Substitutions in a minibinder against a Flavobacteriaceae DUF4178 protein

The surface covered by the binder was a stretch of β-strands and neighboring loops on a DUF4178 domain-containing protein from Flavobacteriaceae, with acidic side chains lying among aromatic and aliphatic ones. All structures and binding effects described here were computed, and none was measured.

Target sequence: MFGKKEIFKLDKLKEGFTFKLKKAIWRISEIAEYDWNGDGRSIEYILKSEKSEEAFLEVEVLKGDYEIYFSKAISLDDYILRDAINTEEVIVFNDQFFLEEHYKGAYKNLTNRGSWENLKSYMFYNKSDDVLTIEDWGDGKYEVFYGEEIKTKSIKKITPN

Starting minibinder, 63 residues: MARRLFLSDISGPELAPILTRVLTRRFGVPRRDLGTHQERRRAVRRLPRADRLEVYERVAREA

Co-folded model of the target and the binder:
Amino acid sequence: MFGKKEIFKLDKLKEGFTFKLKKAIWRISEIAEYDWNGDGRSIEYILKSEKSEEAFLEVEVLKGDYEIYFSKAISLDDYILRDAINTEEVIVFNDQFFLEEHYKGAYKNLTNRGSWENLKSYMFYNKSDDVLTIEDWGDGKYEVFYGEEIKTKSIKKITPN
Amino acid sequence: MARRLFLSDISGPELAPILTRVLTRRFGVPRRDLGTHQERRRAVRRLPRADRLEVYERVAREA
């Protein structure tokens, strides 16, 4: 109880680190960065569970605090995604989502030393503040994520590689 | 129909004076927490959804 514990800054984790979240152990496999051209920057951890599930942890640092989102990729037909962007709403899992935020920016995979690639991001919220994020990479390429904001205290037992 | 305002639109410098006034007077958010784009965005994100919708409506009316 009174032993020293190493304190980790959530925006400074490294590949191979593990942590407990949502009753699973997640390993950071890749690290990436979003840059929204003055609208913010965030770090993304690409996670693999002990059962090889993939998830994503996005961390934005504000003075004295963090905003943290945990999400998983989902698959929706492209016409649904285009319609959602145009009409600013979408039904997913029998629940209504409404567009509240959109950004233009770039993404770089730091682990793979990739280049900055441009995208647009559209964030939709339902009545429970679940977040549906549609990423438009151009040329008809989309990625879609379903997630939620989590509290810093939900991330436990951060362990270096 | 007129373009709907989004959180990404209102948290920036152009609409910051209006958003700050709405957040302080209607929702009691201290001005010291609203100094940057990111701080204004966070303040709105933390409101219950119904309140966020009211913020968007009020800012749109004054813009």

Each variant was built on the best design so far, called the reference, and compared with it. Substitutions always refer to the binder.

Variant 1 was S8N, in helix 1, where the serine hydrogen-bonded to the backbone of target H102 and lay against target Y103. The substitution was predicted to be harmless. Asparagine kept both contacts and also leaned on H102, suggesting that either small polar side chain could serve. The starting design remained the reference.

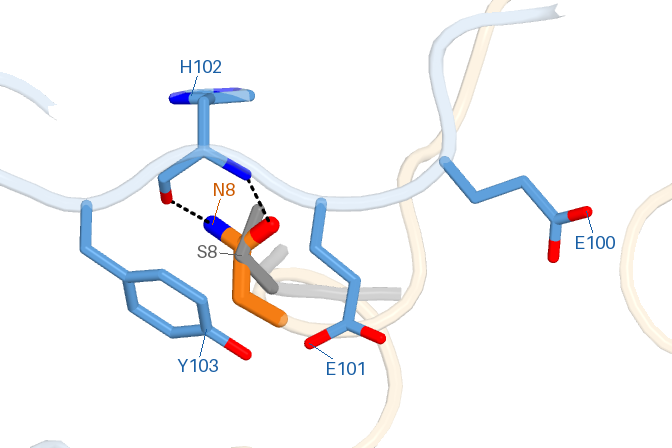
S8N with target E100, E101, H102 and Y103; close-ups show the old side chain in gray, the new one in orange and target residues in blue. Throughout, dashed lines are the polar contacts of just the one model drawn; the text follows the consensus of the predictions, so the two can differ.

Variant 2 combined H37N/R45E/R49V. In helix 3, H37 hydrogen-bonded to target D39, and R45 formed salt bridges with target E60, E67 and E101; in helix 4, R49 rested on target F98. Predicted binding was far weaker, and the binder could not be placed reliably. A glutamate facing that acidic cluster would probably be repelled, although its effect was not separated from the other two.

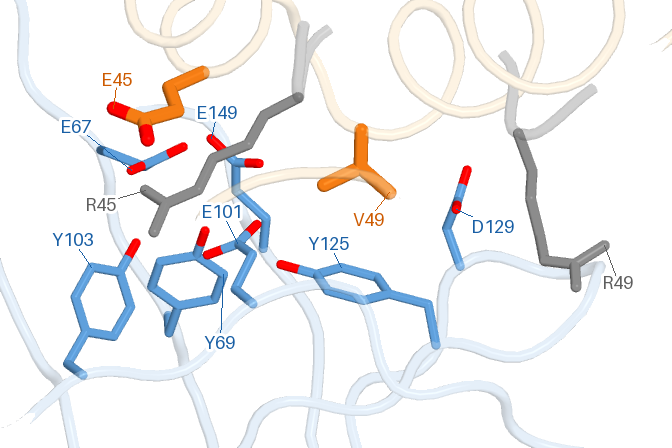
R45E and R49V with target E67, Y69, E101, Y103, Y125, D129 and E149.

Variant 3, R49K, exchanged the arginine on target F98 for another positive residue. This was computed to be unfavorable. Lysine left F98 for a hydrogen bond to the backbone of target N126 and a salt bridge with target D129, while binder R41 lost target D39 and E60. The new polar contacts apparently did not make up for the lost packing and the changes along helix 3.

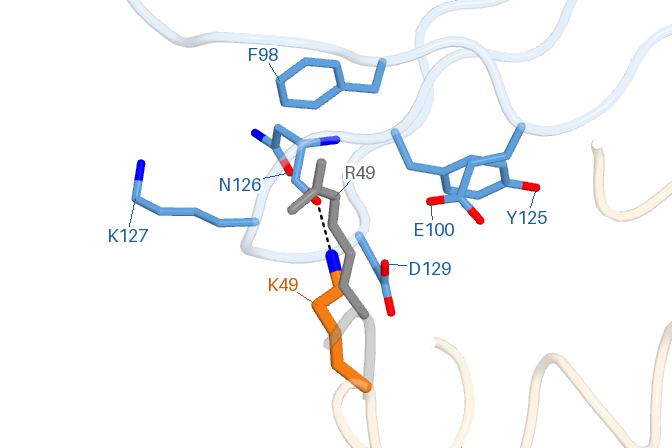
R49K with target F98, E100, Y125, N126, K127 and D129.

Variant 4 made the same exchange, R3K, at an N-terminal loop position with no persistent target contact. Predicted binding was essentially unchanged. Lysine also stayed clear of the target, which probably explained the tolerance, and it was not kept.

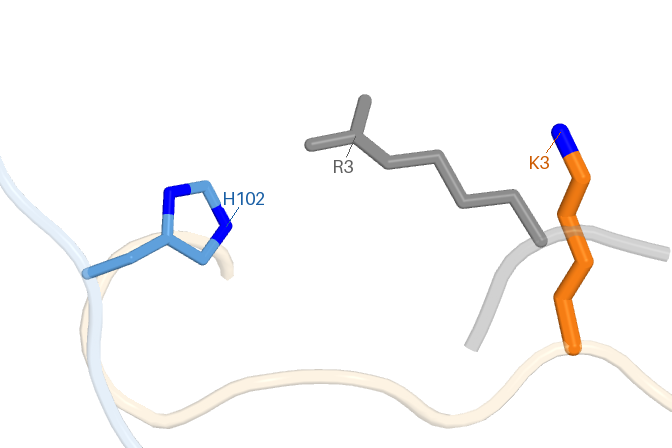
R3K with target H102.

Variant 5, R46Q, removed a helix 3 arginine paired with target D65. The change was computed to be neutral and was not adopted. Glutamine found no lasting partner, binder R42 also lost D65, and binder R41 switched from target D39 and E60 to E67, E101 and Y103. The bridges to D65 seemed dispensable, perhaps because other carboxylates lay within reach of helix 3.

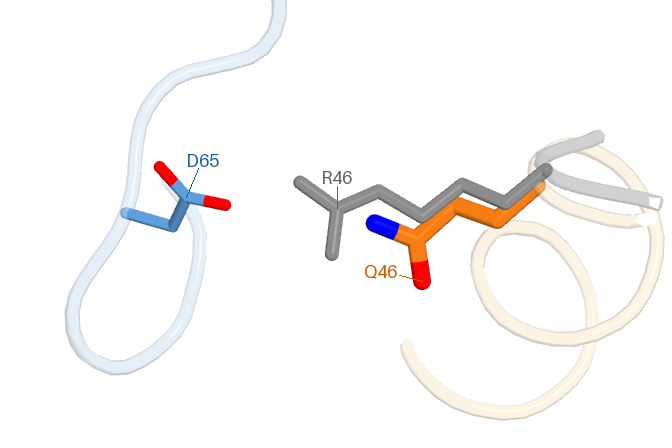
R46Q with target D65.

Variant 6 was F6Y/R41Y/R52I. F6, in the N-terminal loop, sat against target E88, L99, E100 and H102; R41 engaged target D39 and E60; and R52, in helix 4, bridged target E100 and D129. The set was predicted to impair binding severely, and no dependable model of the complex emerged. Removing two arginines from an acidic interface was a plausible cause, but the individual effects were unresolved.

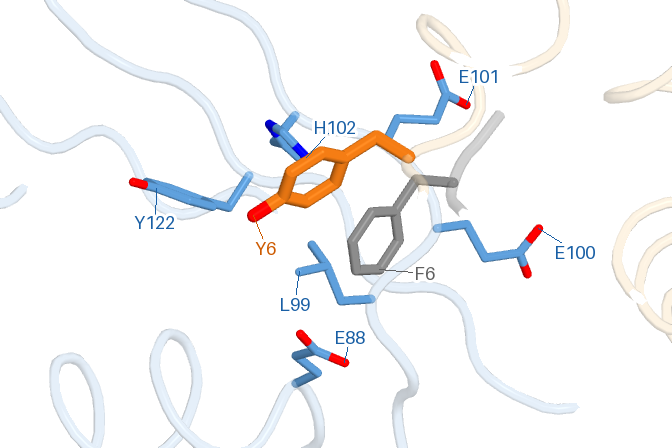
F6Y, with the variant laid onto the reference pose, beside target E88, L99, E100, E101, H102 and Y122.

In variant 7, Y56F took the hydroxyl off a helix 4 tyrosine that both touched and hydrogen-bonded to target E100. This was predicted to diminish binding. Phenylalanine preserved the packing and lost only the hydrogen bond, so the hydroxyl probably mattered as a donor to the glutamate.

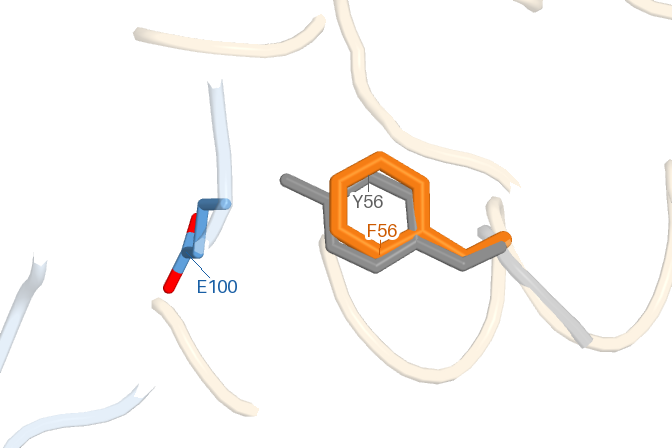
Y56F with target E100.

Variant 8, F6S/D9E/H37E, altered the ring lying on target E88, L99, E100 and H102, an aspartate that grazed target H102, and the histidine bonded to target D39. It was computed to be strongly unfavorable, with no trustworthy placement of the binder. Serine would offer little nonpolar surface, and a glutamate could repel D39; either or both might have contributed.

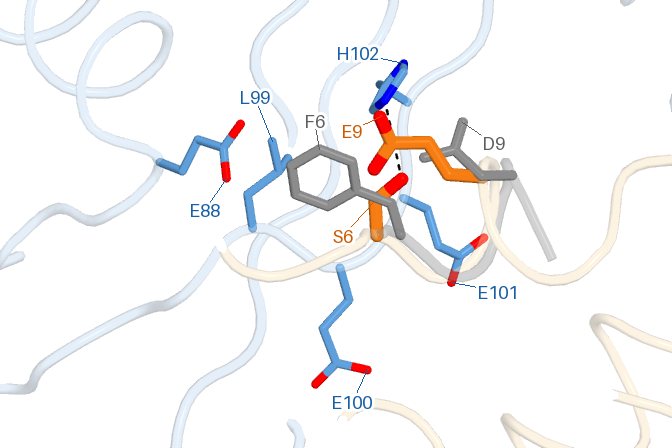
F6S and D9E with target E88, L99, E100, E101 and H102.

Variant 9, R52T, replaced the arginine bridging target E100 and D129. Predicted binding was weaker. Threonine made no sustained contact, and helix 3 also rearranged, with binder Q38 leaving target L62 and binder R41 losing target D39 and E60. A short, neutral side chain presumably lacked both the reach and the charge to hold the two carboxylates.

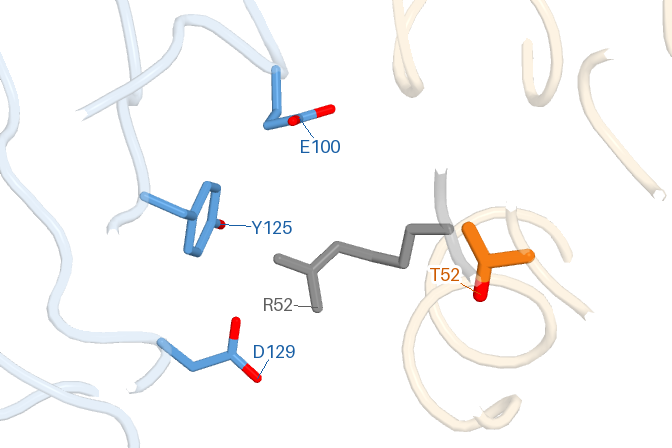
R52T with target E100, Y125 and D129.

Variant 10 carried H37N alone, at the histidine that lay against target D39 and hydrogen-bonded to it. It was predicted to be harmless, and the reference stayed the same. Asparagine only brushed target G38 and D39, while binder Q38 and R41 settled against D39, possibly compensating. This pointed to R45E, R49V or the combination as the source of the loss in variant 2.

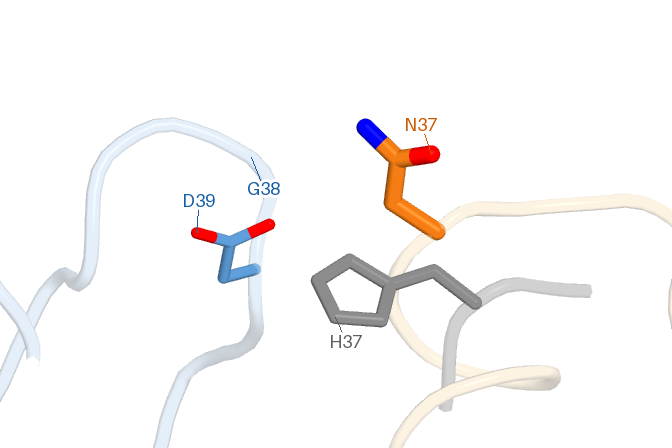
H37N with target G38 and D39.

Variant 11, R49F, put an aromatic ring in place of the arginine on target F98. The substitution was predicted to improve binding and was carried into a new reference. Phenylalanine kept F98 and extended its packing to target Y125, N126 and K127; binder R41 meanwhile traded target D39 and E60 for E67 and E101. A patch lined by two aromatic rings likely suited a broad nonpolar side chain better than arginine or lysine.

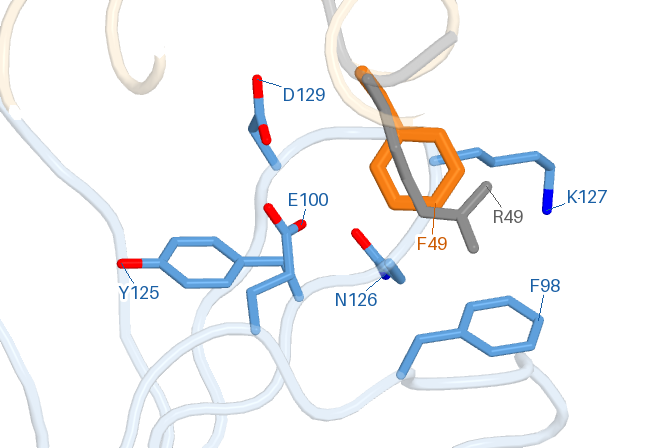
R49F with target F98, E100, Y125, N126, K127 and D129.

Variant 12 was R4S/L7M/R46P. In the new reference, R4 hydrogen-bonded to the backbone of target E88 and L99, L7 paired its backbone with that of target E100 and touched E101, and R46 formed a salt bridge with target E149. Together the substitutions were predicted to be very harmful, leaving the binding geometry uncertain. Proline could have distorted helix 3 and serine could have loosened the loop, but neither was tested alone.

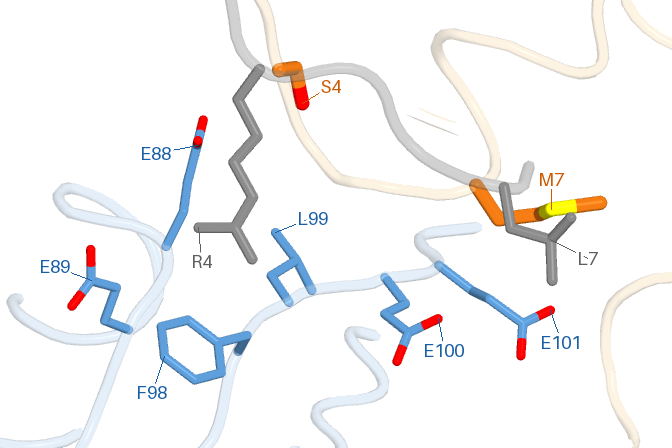
R4S and L7M, with the variant laid onto the reference pose, beside target E88, E89, F98, L99, E100 and E101.

Variant 13, H37S, again changed the histidine bonded to target D39. Predicted binding stayed about level, and the substitution was not retained. Serine had no regular partner, binder E39 lost its salt bridge with target K63, and binder R42 took over target E149 from R46. As with asparagine, the result suggested that the histidine's hydrogen bond contributed little.

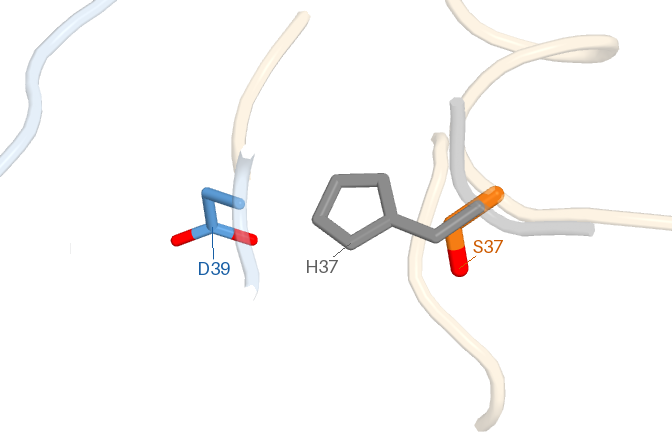
H37S with target D39.

Variant 14 combined F6L/E39R/F49I. F6 covered target E88, L99, E100 and H102, E39 in helix 3 paired with target K63, and F49 lay among target F98, Y125, N126 and K127. The combination was computed to be unfavorable. Leucine retained L99 and E100, arginine brought a positive charge close to K63, and isoleucine reached only K127. Charge repulsion and lost aromatic packing were both plausible costs.

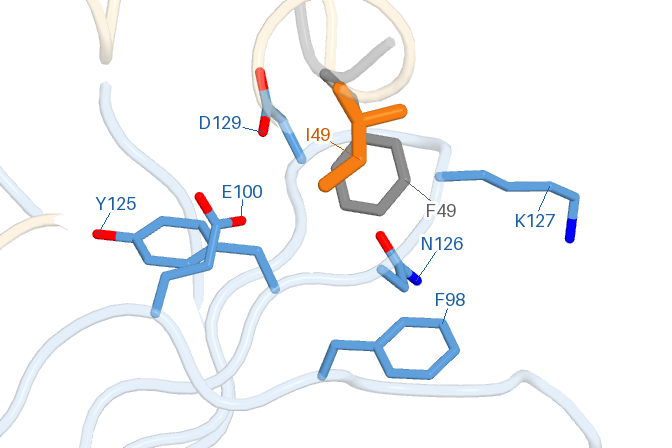
F49I with target F98, E100, Y125, N126, K127 and D129.

Variant 15 carried only F6L, at the ring contacting target E88, L99, E100 and H102. It was predicted to boost binding and joined R49F in the reference. Leucine touched just L99 and E100, and nothing was gained elsewhere, so the contacts did not explain the improvement. The result did suggest that the loss in variant 14 came from E39R, F49I or both.

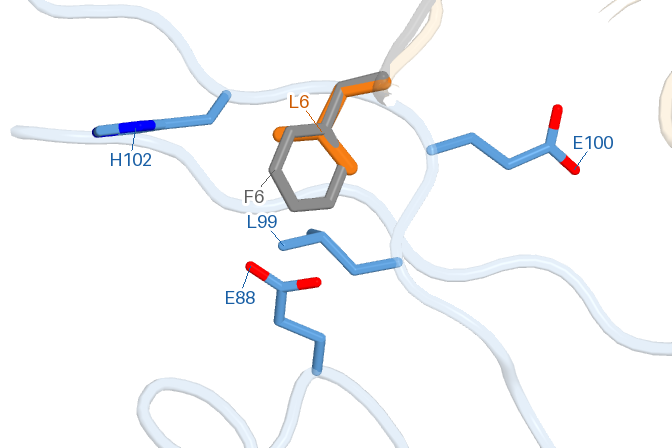
F6L with target E88, L99, E100 and H102.

Variant 16, D9E, lengthened a helix 1 aspartate that had no stable target contact in this reference. The computed effect was neutral, and aspartate was kept. Glutamate carried the same charge and likewise stayed off the target, so there was probably little for it to change.

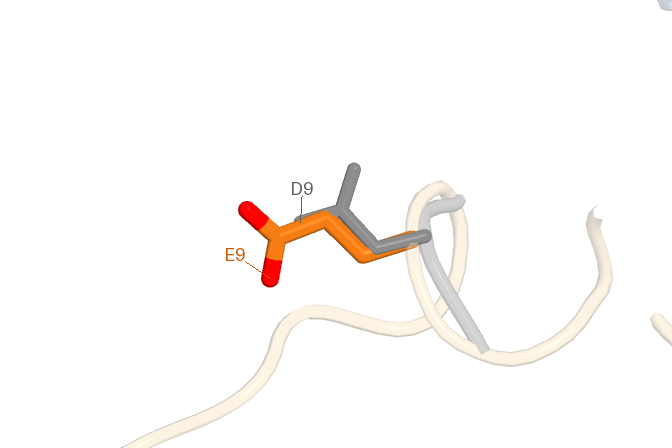
D9E, with no target residue near enough to draw.

Variant 17, R52M, replaced the arginine that lay along target E100 and formed salt bridges with E100 and D129. Predicted binding was much weaker, and the model gave no reliable arrangement of the two chains. Methionine is long but uncharged; taken with R52T, this suggested that the position needed arginine's charged tip and that length alone was insufficient.

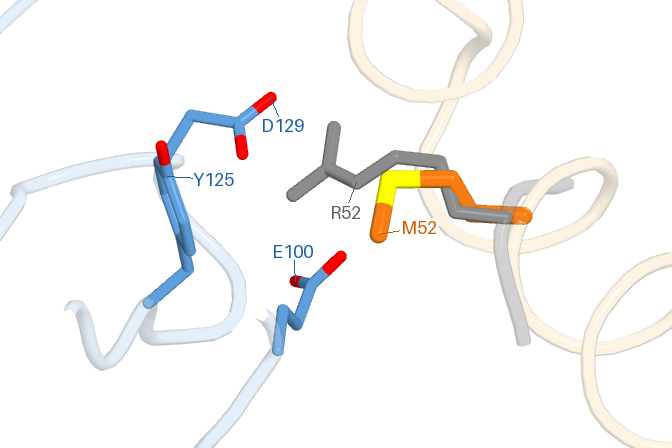
R52M, with the variant laid onto the reference pose, beside target E100, Y125 and D129.

Variant 18 was S8T/L15Y/R46A. S8 contacted the backbone of target H102 and lay against Y103, L15 in helix 2 had no consistent target contact, and R46 engaged target E149 and the backbone of Y66. The set was predicted to be helpful and became the reference. Threonine kept the serine's contacts and packed against target E101, while neither tyrosine nor alanine held on to the target. Binder R4 gained packing on target E88, and binder R42 exchanged target D65 for E149. Threonine's extra methyl may have improved the fit against the strand, but no single substitution could be credited.

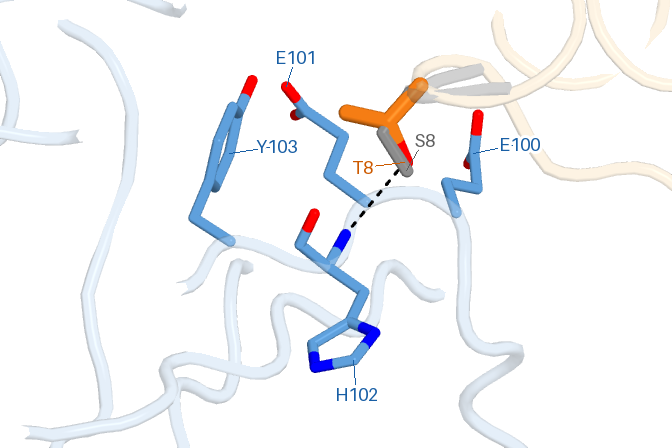
S8T with target E100, E101, H102 and Y103.

The best design overall was variant 18, which carried F6L/S8T/L15Y/R46A/R49F relative to the start. Its predicted binding was far stronger than that of the starting design, and its interface was modelled with confidence.

Final sequence: MARRLLLTDISGPEYAPILTRVLTRRFGVPRRDLGTHQERRRAVRALPFADRLEVYERVAREA

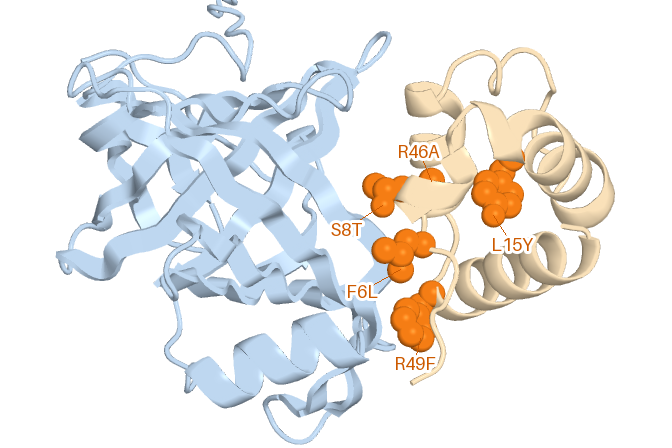
The final complex, with the target in pale blue, the binder in pale orange and the side chains that differ from the start as orange spheres.

The predictions favored a binder that met this target in three places. Along the target strand from L99 to Y103, binder L7 made a backbone hydrogen bond to E100, leucine was preferred to phenylalanine at position 6, and a small polar residue suited position 8, with binder R4 reaching target E88 and E89 nearby. In helix 3, R41, R42 and R45 together supplied positive charge to target E67, E101, D129 and E149, and E39 paired with target K63, although none of these four was changed alone. Helix 4 gave the clearest preferences: an aromatic ring at 49 against target F98 and Y125, arginine at 52 for target E100 and D129, and tyrosine at 56 to hydrogen-bond with E100.

Binder positions 3, 9, 37 and 46 tolerated the single substitutions tried. The predictions argued against neutral residues at 52, lysine at 49 and loss of the hydroxyl at 56. On the less direct evidence of combined substitutions, they also disfavored like charges facing each other across the interface, valine or isoleucine at 49, and proline in helix 3.